The starting design is an antibody Fv whose heavy chain (HC) and light chain (LC) sit on a mostly helical face of an EthD domain-containing protein from Sphingomonadaceae.

Target sequence: MIRMLFCLHRLPSLSLEEFQTYWLETHAPLVARHAPTIGLALYRQHHRLDDPVLGGLLKGRLADQPFDGVAELGWNSEADLLGSGHDPARRTANRELFEDEQRFIDLPRSPIFFARSHTIVGG

Starting design: VH: QVELVQSGAEVKKPGESLKISCKGSGYTFTVYPIGWVRQAPGKGLEWMGIIIPIVDIIRYSPSFQGQVTISADKSISTAYLQWSSLKASDTAMYYCATPDYSDTYFEYWGQGTLVTVSS VL: DIALTQPASVSGSPGQSITISCTGTSSDVGNLDFLSWYQQHPGKAPKLMIYDVSRRPSGVSNRFSGSKSGNTASLTISGLQAEDEADYYCSSYVRKDSSYVFGGGTKLTVL

Predicted complex (target, then binder):
């Protein structure tokens, strides 16, 4: 499975709670609606915990600016990710997702990359 | 074609319980929120709350928090609005509604369920 | 608290243009970025006319247009027709708490 990790910073105008609420309650259903059209097999949202006790455990490892969350997307194959070359429905779905991302994500500050996962413990 | 079909009109007495329904068809029910909107006779539209089935989240308007229960049965594509004890002031038309694309508006509306609560 | 204020009524003659205003409490509604308009005929469910301030759903006449300036959104109906006589509601999604608010409604009379 090919993963895509989208490491998110929120828009400066939003609190962490406002960002997390929009992400889970508004954006997540939109992704789920488009999942068949874009060939998406997995979608997870990793919401940053803003807990001083947990934050203290990471002292000495964290940079000054942790991400607010990470979106994890997965496709079963490169063919599912790329789709057929001429697909207006896929283009529309991707445009709608991008438009919604602009409503809560600081896109220039939010790195995104493809990955392969290896489970070493767990499962 | 997206369709929301609500349960029929109800005539009730104060203190009785009631559960009205909104069945969705023509789309994947679980990935769209369902909102509930009240309209008292001769009055405007009031948002009561929303359920988001895919993430199991329910939000209520502050005016309706604790006054009603919103729920859904994903297996039959049906949302519910429920009172444990009706008041005369609950007399109204009740609509369910869902978006098409963005969750910031409601494109599809049920036909409405008229609830009459009289002594 | 968050509120949207509309005039109680507006009127116009067939063929004219009319404008219905919707004014929000300051920044609480995100400067009305998520403003929508609904038309309701007597005994009918509301119908979405405008979303995201100025976008029209498929099947809505281009005689209906939306705009905003500051904390005031406007619905403009050009070429007014008898069938436009209805109640009109503005509504806003409130990102801060994932809620919605409706204006009090405006009755449009076509003279």
């Amino acid at each position: 499975m090919i993963r895509m990790l989208f490491c998110l910073h929120r828009l400066p105008s939003l609190s962490l709670e406002e960002f997390q609420t929009y992400w889970l309650e508004t954006h997540a259903p939109l992704v789920a609606r488009h999942a068949p059209t874009i060939g998406l097999a997995l979608y997870r949202q990793h919401h940053r915990l803003d807990d001083p006790v947990l934050g203290g455990l990471l002292k000495g490892r964290l940079a000054d600016q942790p991400f607010d969350g990470v979106a994890e997307l997965g496709w079963n194959s490169e063919a599912d990710l790329l789709g057929s070359g001429h697909d207006p429905a896929r283009r529309t779905a991707n445009r709608e997702l991008f438009e919604d991302e602009q409503r809560f994500i600081d896109l220039p500050r939010s790195p995104i990359f493809f990955a392969r996962s290896h489970t070493i413990v767990g499962g | 074609q997206v369709e929301l079909v609500q349960s029929g009109a109800e005539v009730k007495k104060p203190g009785e319980s009631l559960k009205i329904s909104c069945k969705g068809s023509g789309y994947t029910f679980t990935v769209y929120p369902i909102g509930w909107v009240r309209q008292a006779p001769g009055k405007g539209l009031e948002w009561m709350g929303i359920i988001i089935p895919i993430v199991d989240i329910i939000r209520y308007s502050p005016s309706f928090q604790g006054q009603v229960t919103i729920s859904a049965d994903k297996s039959i594509s049906t949302a519910y609005l429920q009172w444990s004890s009706l008041k005369a002031s609950d007399t109204a038309m009740y609509y369910c509604a869902t978006p098409d694309y963005s969750d910031t508006y409601f494109e599809y509306w049920g036909q409405g369920t008229l609830v009459t609560v009289s002594s | 608290d968050i509120a949207l204020t509309q005039p109680a009524s507006v009127s116009g003659s067939p063929g004219q243009s009319i404008t219905i205003s919707c004014t929000g409490t300051s920044s609480d509604v995100g400067n009305l970025d998520f403003l929508s308009w609904y038309q309701q005929h007597p005994g009918k469910a509301p119908k979405l006319m405008i979303y995201d301030v100025s976008r029209r759903p498929s099947g809505v006449s281009n005689r209906f247009s939306g705009s905003k300036s500051g904390n005031t959104a406007s619905l403009t109906i050009s070429g007014l027709q008898a069938e436009d006589e209805a109640d009109y509601y503005c509504s806003s999604y409130v990102r801060k708490d994932s809620s919605y608010v409706f204006g009090g409604g405006t009755k449009l009379t076509v003279l």

Numbering is sequential along each chain, and binder residues carry an HC or LC label. The HC loops cover target L24 to R33 and reach target E96, E99 and R103, while the LC contacts include target L14, E18, Y22, E99 and R103. Every structure described here, like every gain, loss or neutral result, is a computational estimate rather than a measurement. Each mutant is compared with the reference, the best design so far.

The first mutant combines T to F at HC position 104 with D to N at LC position 33, and predicted affinity falls sharply. HC T104 only grazes target R103, and LC D33 has no stable contact. The mutant cannot be placed reliably, so crowding by the larger ring is only a possibility.

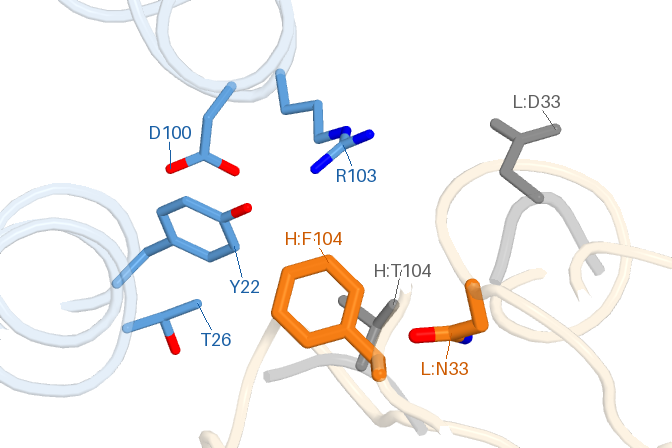
T to F at HC position 104 and D to N at LC position 33, with old side chains gray, new ones orange and target Y22, T26, D100 and R103 blue. These views use one predicted model apiece and draw its polar contacts as dashes; a bond that most other predictions lack is treated as absent in the text.

Changing K to N at LC position 96 and S to L at LC position 98 gives a large predicted loss. The lysine lies against target E18, and the serine brushes target T21 and E25. No dependable pose emerges, but losing a positive charge and adding a hydrophobic group may both suit this acidic patch poorly.

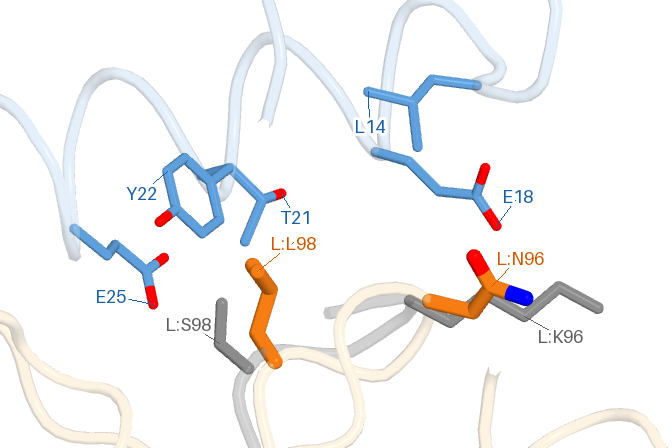
The edits at LC positions 96 and 98, overlaid on the reference pose, with target E18, T21 and E25.

With Y to F at HC position 32 and R to Q at LC position 55, predicted affinity is much lower. The tyrosine rests on target R33, and the arginine forms a salt bridge with target E99. The mutant's placement is uncertain, and neither edit can be singled out.

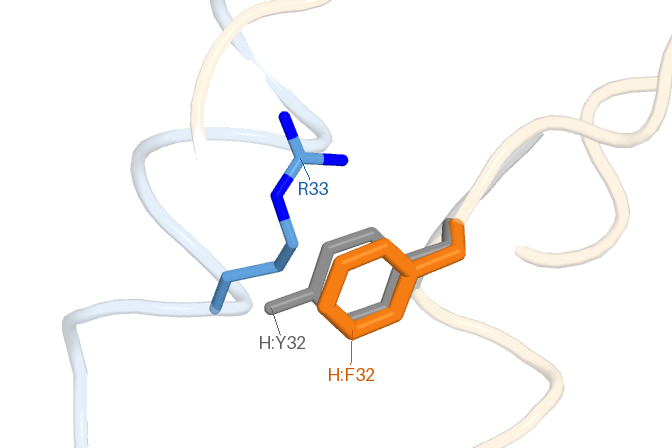
Y to F at HC position 32, beside target R33.

For I to D at HC position 54 and V to E at HC position 55, the predicted effect is strongly negative. The original side chains cover target P29 and L24, respectively. The mutant has no trustworthy pose, plausibly because carboxylates are costly to bury against nonpolar residues, especially near target E25.

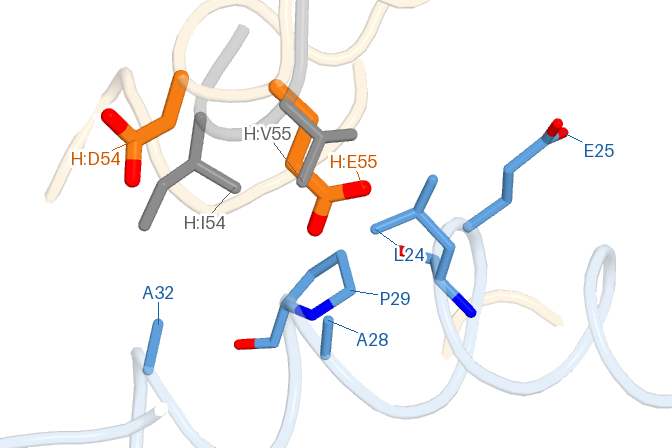
The edits at HC positions 54 and 55, overlaid on the reference pose, with target L24, E25 and P29.

Pairing D to P at HC position 103 with R to Y at LC position 95 yields a predicted gain. The proline gives up a salt bridge to target R33, keeps contact with target T26 and adds L30 and D100. The tyrosine preserves the arginine's contacts with target L14 and Y22 and its hydrogen bond to the target R103 backbone, and takes over target E18 from LC K96. Nearby, HC P33 meets target P29, and a backbone hydrogen bond to target R33 passes from HC Y101 to HC D100. Better packing may outweigh the lost ion pair, and both edits enter the reference.

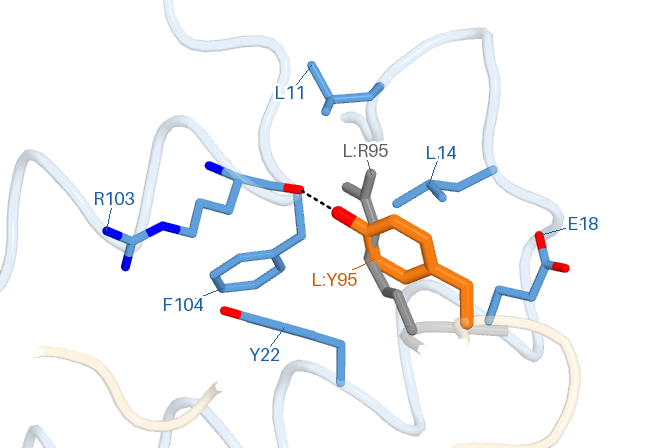
R to Y at LC position 95, with target L14, E18, Y22 and R103.

When V to L at HC position 55 accompanies S to Y at LC position 98, predicted affinity falls steeply. The valine touches target L24, while the serine only skims target T21 and E25. Both replacements are larger and may not fit, though there is no reliable pose to confirm this.

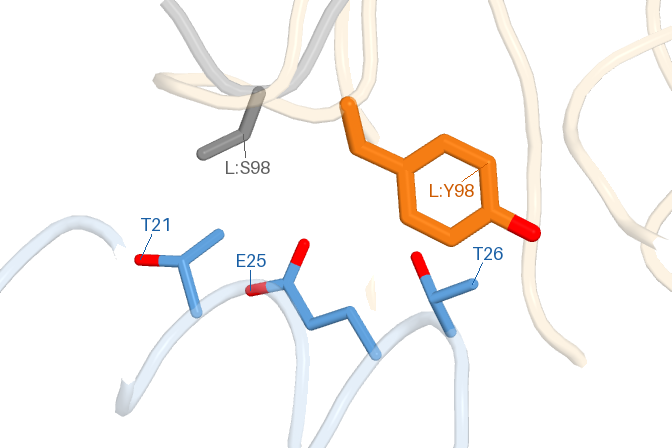
S to Y at LC position 98, with target T21, E25 and T26.

The edits V to D at HC position 31 and Y to M at LC position 95 produce a predicted loss. Aspartate retains the valine's contacts with target A32 and R33. Methionine stays on target L14 and Y22 but loses E18 and the bond to the R103 backbone, for which its side chain has no donor. HC P103 also parts from target D100.

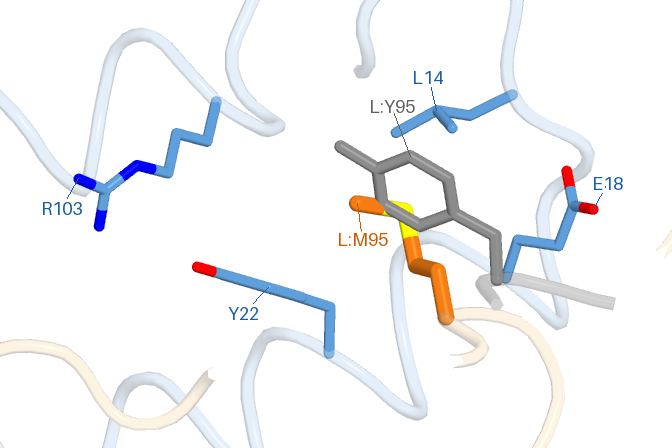
Y to M at LC position 95, with target L14, E18, Y22 and R103.

Combining V to I at HC position 55 with Y to M at LC position 95 leaves predicted affinity far lower. Isoleucine adds target E25 and methionine adds target F104, but the tyrosine's hydrogen bond and E18 contact again disappear. HC P33 and HC I54 both leave target P29, and HC P103 leaves target D100, suggesting a wider loosening of the HC contacts.

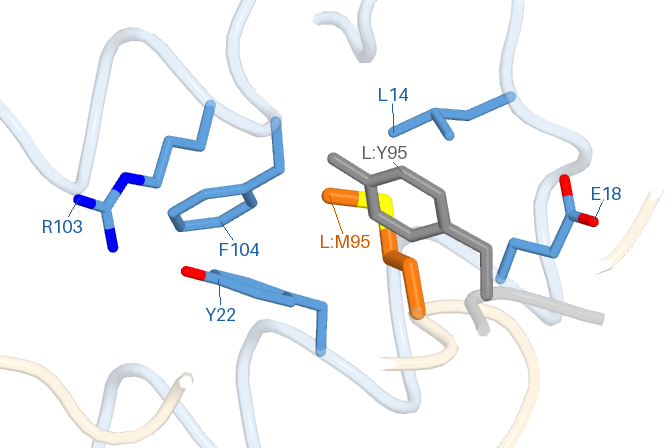
Y to M at LC position 95, with target L14, Y22, R103 and F104.

A mutant carrying S to T at HC position 102 and Y to M at LC position 95 has a negative predicted effect. The serine's hydrogen bond to target R103 becomes a glancing contact, and methionine holds only target L14 and Y22. Losing two hydrogen bonds to the same arginine is a likely cause.

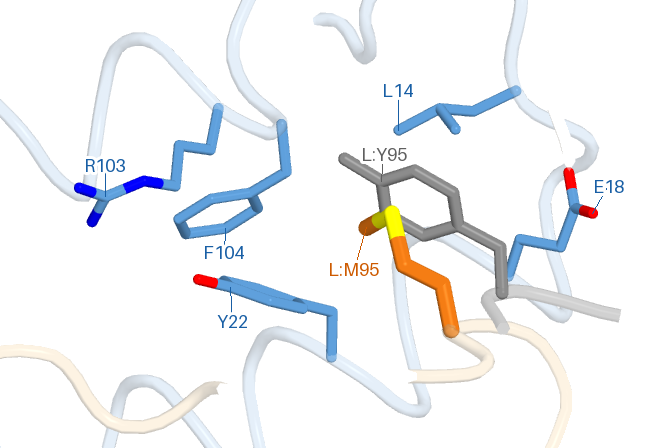
Y to M at LC position 95, among target L14, E18, Y22, R103 and F104.

With R to F at HC position 59 and R to S at LC position 55, the predicted loss is large. These arginines pair with target E25 and E99, respectively. The mutant cannot be positioned with confidence, and neither replacement could supply a salt bridge.

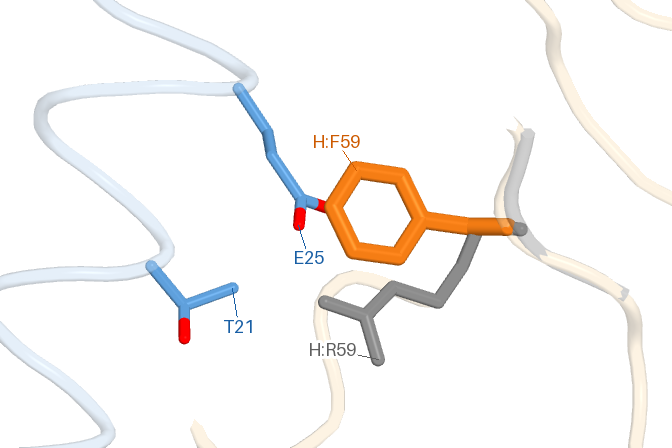
R to F at HC position 59, overlaid on the reference pose, with target T21 and E25.

After D to N at HC position 100 and R to N at LC position 55, predicted affinity is essentially unchanged. HC N100 keeps the hydrogen bond to target R33, as expected for a backbone interaction, while LC N55 loses the salt bridge to target E99. That bridge appears dispensable, unless the HC edit compensates, which casts suspicion on the partner edits in the earlier mutants at LC position 55. The reference is retained.

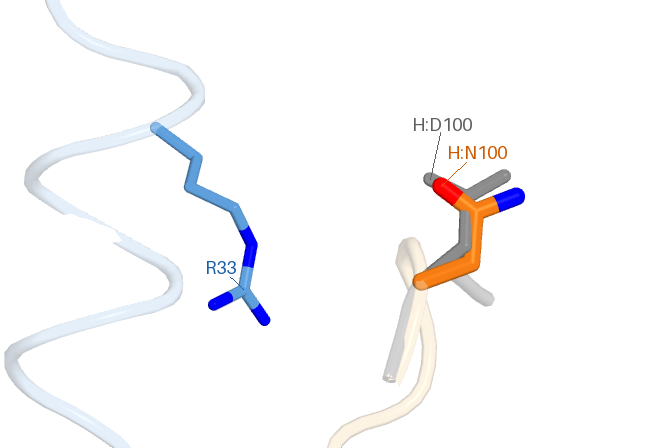
D to N at HC position 100, beside target R33.

The next mutant changes D to N at both LC positions 33 and 97, and predicted affinity rises. Neither aspartate has a stable contact; afterwards LC N33 still has none, LC N97 just reaches target T21, and HC I52 eases away from target E25. These contacts do not explain the gain, although less negative charge near an acidic surface may help. Both edits are carried forward, and the tolerance of LC N33 points to HC F104 as the likelier problem in the first mutant.

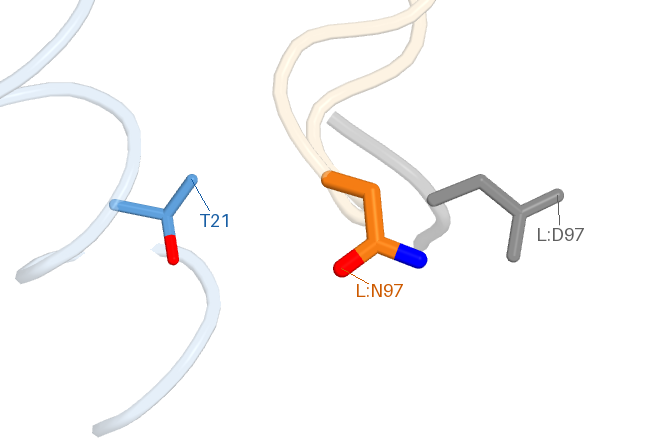
D to N at LC position 97, beside target T21.

Reverting P to D at HC position 103 and Y to R at LC position 95 has a strongly negative predicted effect. The salt bridge to target R33 returns and LC K96 resumes contact with target E18, but HC position 103 loses target D100 and HC P33 loses target P29. This supports the proline and tyrosine as a pair without separating their contributions.

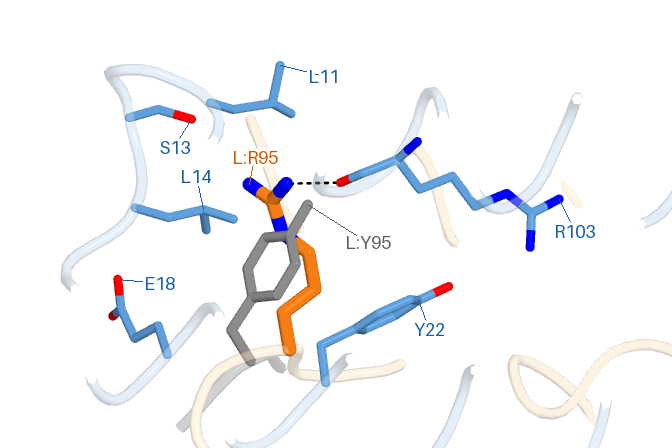
Y to R at LC position 95, with target L14, E18, Y22 and R103.

For P to L at HC position 103 with Y to F at LC position 93, predicted affinity is lower. Leucine exchanges target D100 for P29 and L30, while phenylalanine keeps target Y22 but loses both packing and a hydrogen bond at target T26. The added nonpolar contact apparently cannot offset the missing hydroxyl, the loss of proline's rigidity, or both.

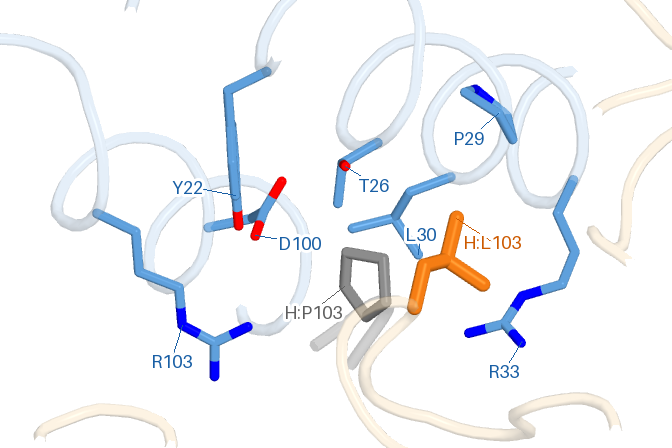
P to L at HC position 103, with target T26, P29, L30 and D100.

Introducing I to N at HC position 52 and I to M at HC position 54 brings a predicted loss. Asparagine turns a marginal contact into a hydrogen bond with the target E25 backbone, and methionine adds target A28 to P29. The cost may lie elsewhere, since HC R59 no longer packs against target E25, and hydrogen bonds from LC Y93 to target T26 and LC S98 to target E25 vanish.

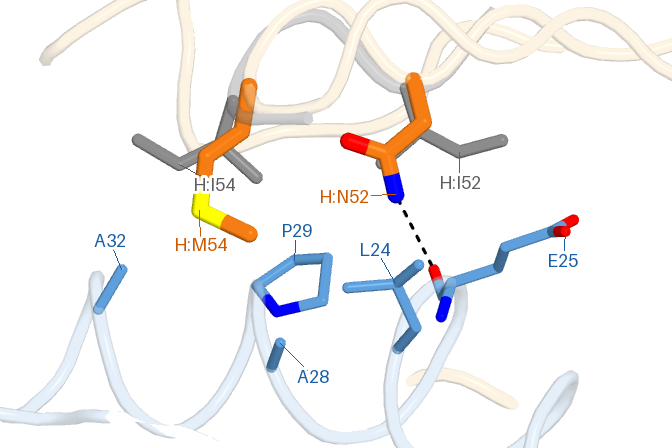
The edits at HC positions 52 and 54, with target E25, A28 and P29.

When Y to L at HC position 32 joins R to S at HC position 59, predicted affinity falls sharply. Leucine still meets target R33, but serine abandons target E25 and its salt bridge. At target R33, HC V31 loses its backbone hydrogen bond while HC D100 gains a salt bridge. Both mutants lacking HC R59 fare badly, suggesting that it matters, though neither isolates it.

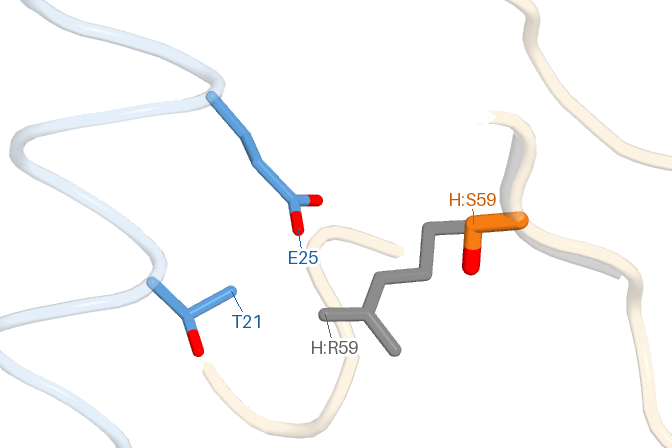
R to S at HC position 59, with target T21 and E25.

Repeating S to T at HC position 102 and Y to M at LC position 95 on the current reference gives a large predicted loss. Both hydrogen bonds to target R103 disappear again, along with the target E18 contact, although HC I52 regains target E25. The contacts do not show why the penalty is greater this time.

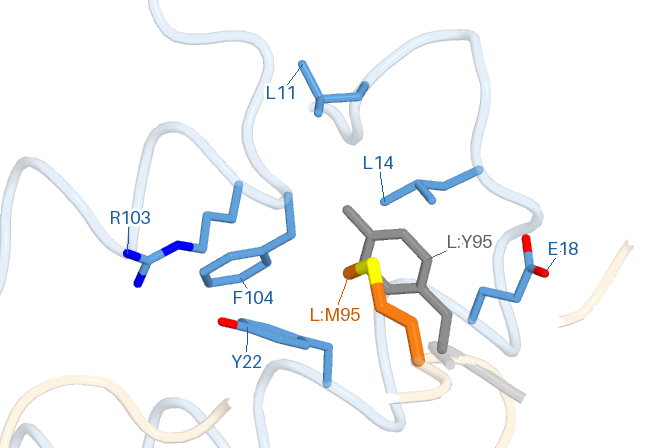
Y to M at LC position 95, with target L11, L14, E18, Y22 and R103.

The best design therefore carries D to P at HC position 103, R to Y at LC position 95, and D to N at LC positions 33 and 97. Its interface is modelled with confidence, and its predicted affinity is far higher than that of the starting design.

Final design: VH: QVELVQSGAEVKKPGESLKISCKGSGYTFTVYPIGWVRQAPGKGLEWMGIIIPIVDIIRYSPSFQGQVTISADKSISTAYLQWSSLKASDTAMYYCATPDYSPTYFEYWGQGTLVTVSS VL: DIALTQPASVSGSPGQSITISCTGTSSDVGNLNFLSWYQQHPGKAPKLMIYDVSRRPSGVSNRFSGSKSGNTASLTISGLQAEDEADYYCSSYVYKNSSYVFGGGTKLTVL

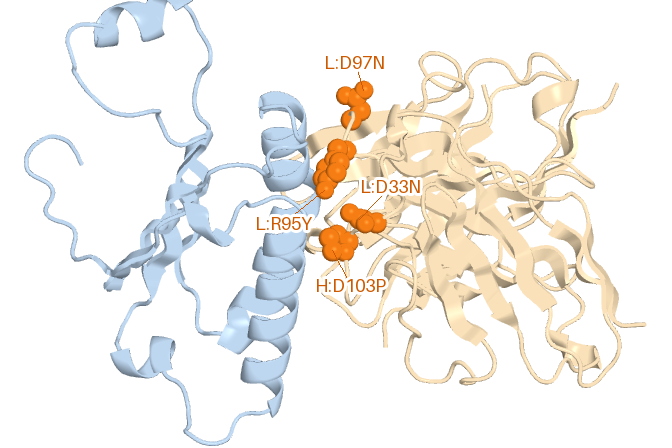
The final complex, with the target pale blue, the binder pale orange and side chains that differ from the start as orange spheres.

Although paired edits leave individual contributions uncertain, the predictions favor tyrosines that both pack and donate hydrogen bonds at LC positions 93 and 95, proline at HC position 103 against target T26, serine at HC position 102 for target R103, and arginine at HC position 59 opposite target E25. They also favor keeping HC I54 and HC V55 over target P29 and L24, keeping HC V31 and HC Y32 on target R33, and placing neutral amides at LC positions 33 and 97. They argue against acids on the nonpolar patch, extra bulk at HC positions 55 and 104 or LC position 98, and new contacts made at the expense of the hydrogen bonds to target E25, T26 and R103.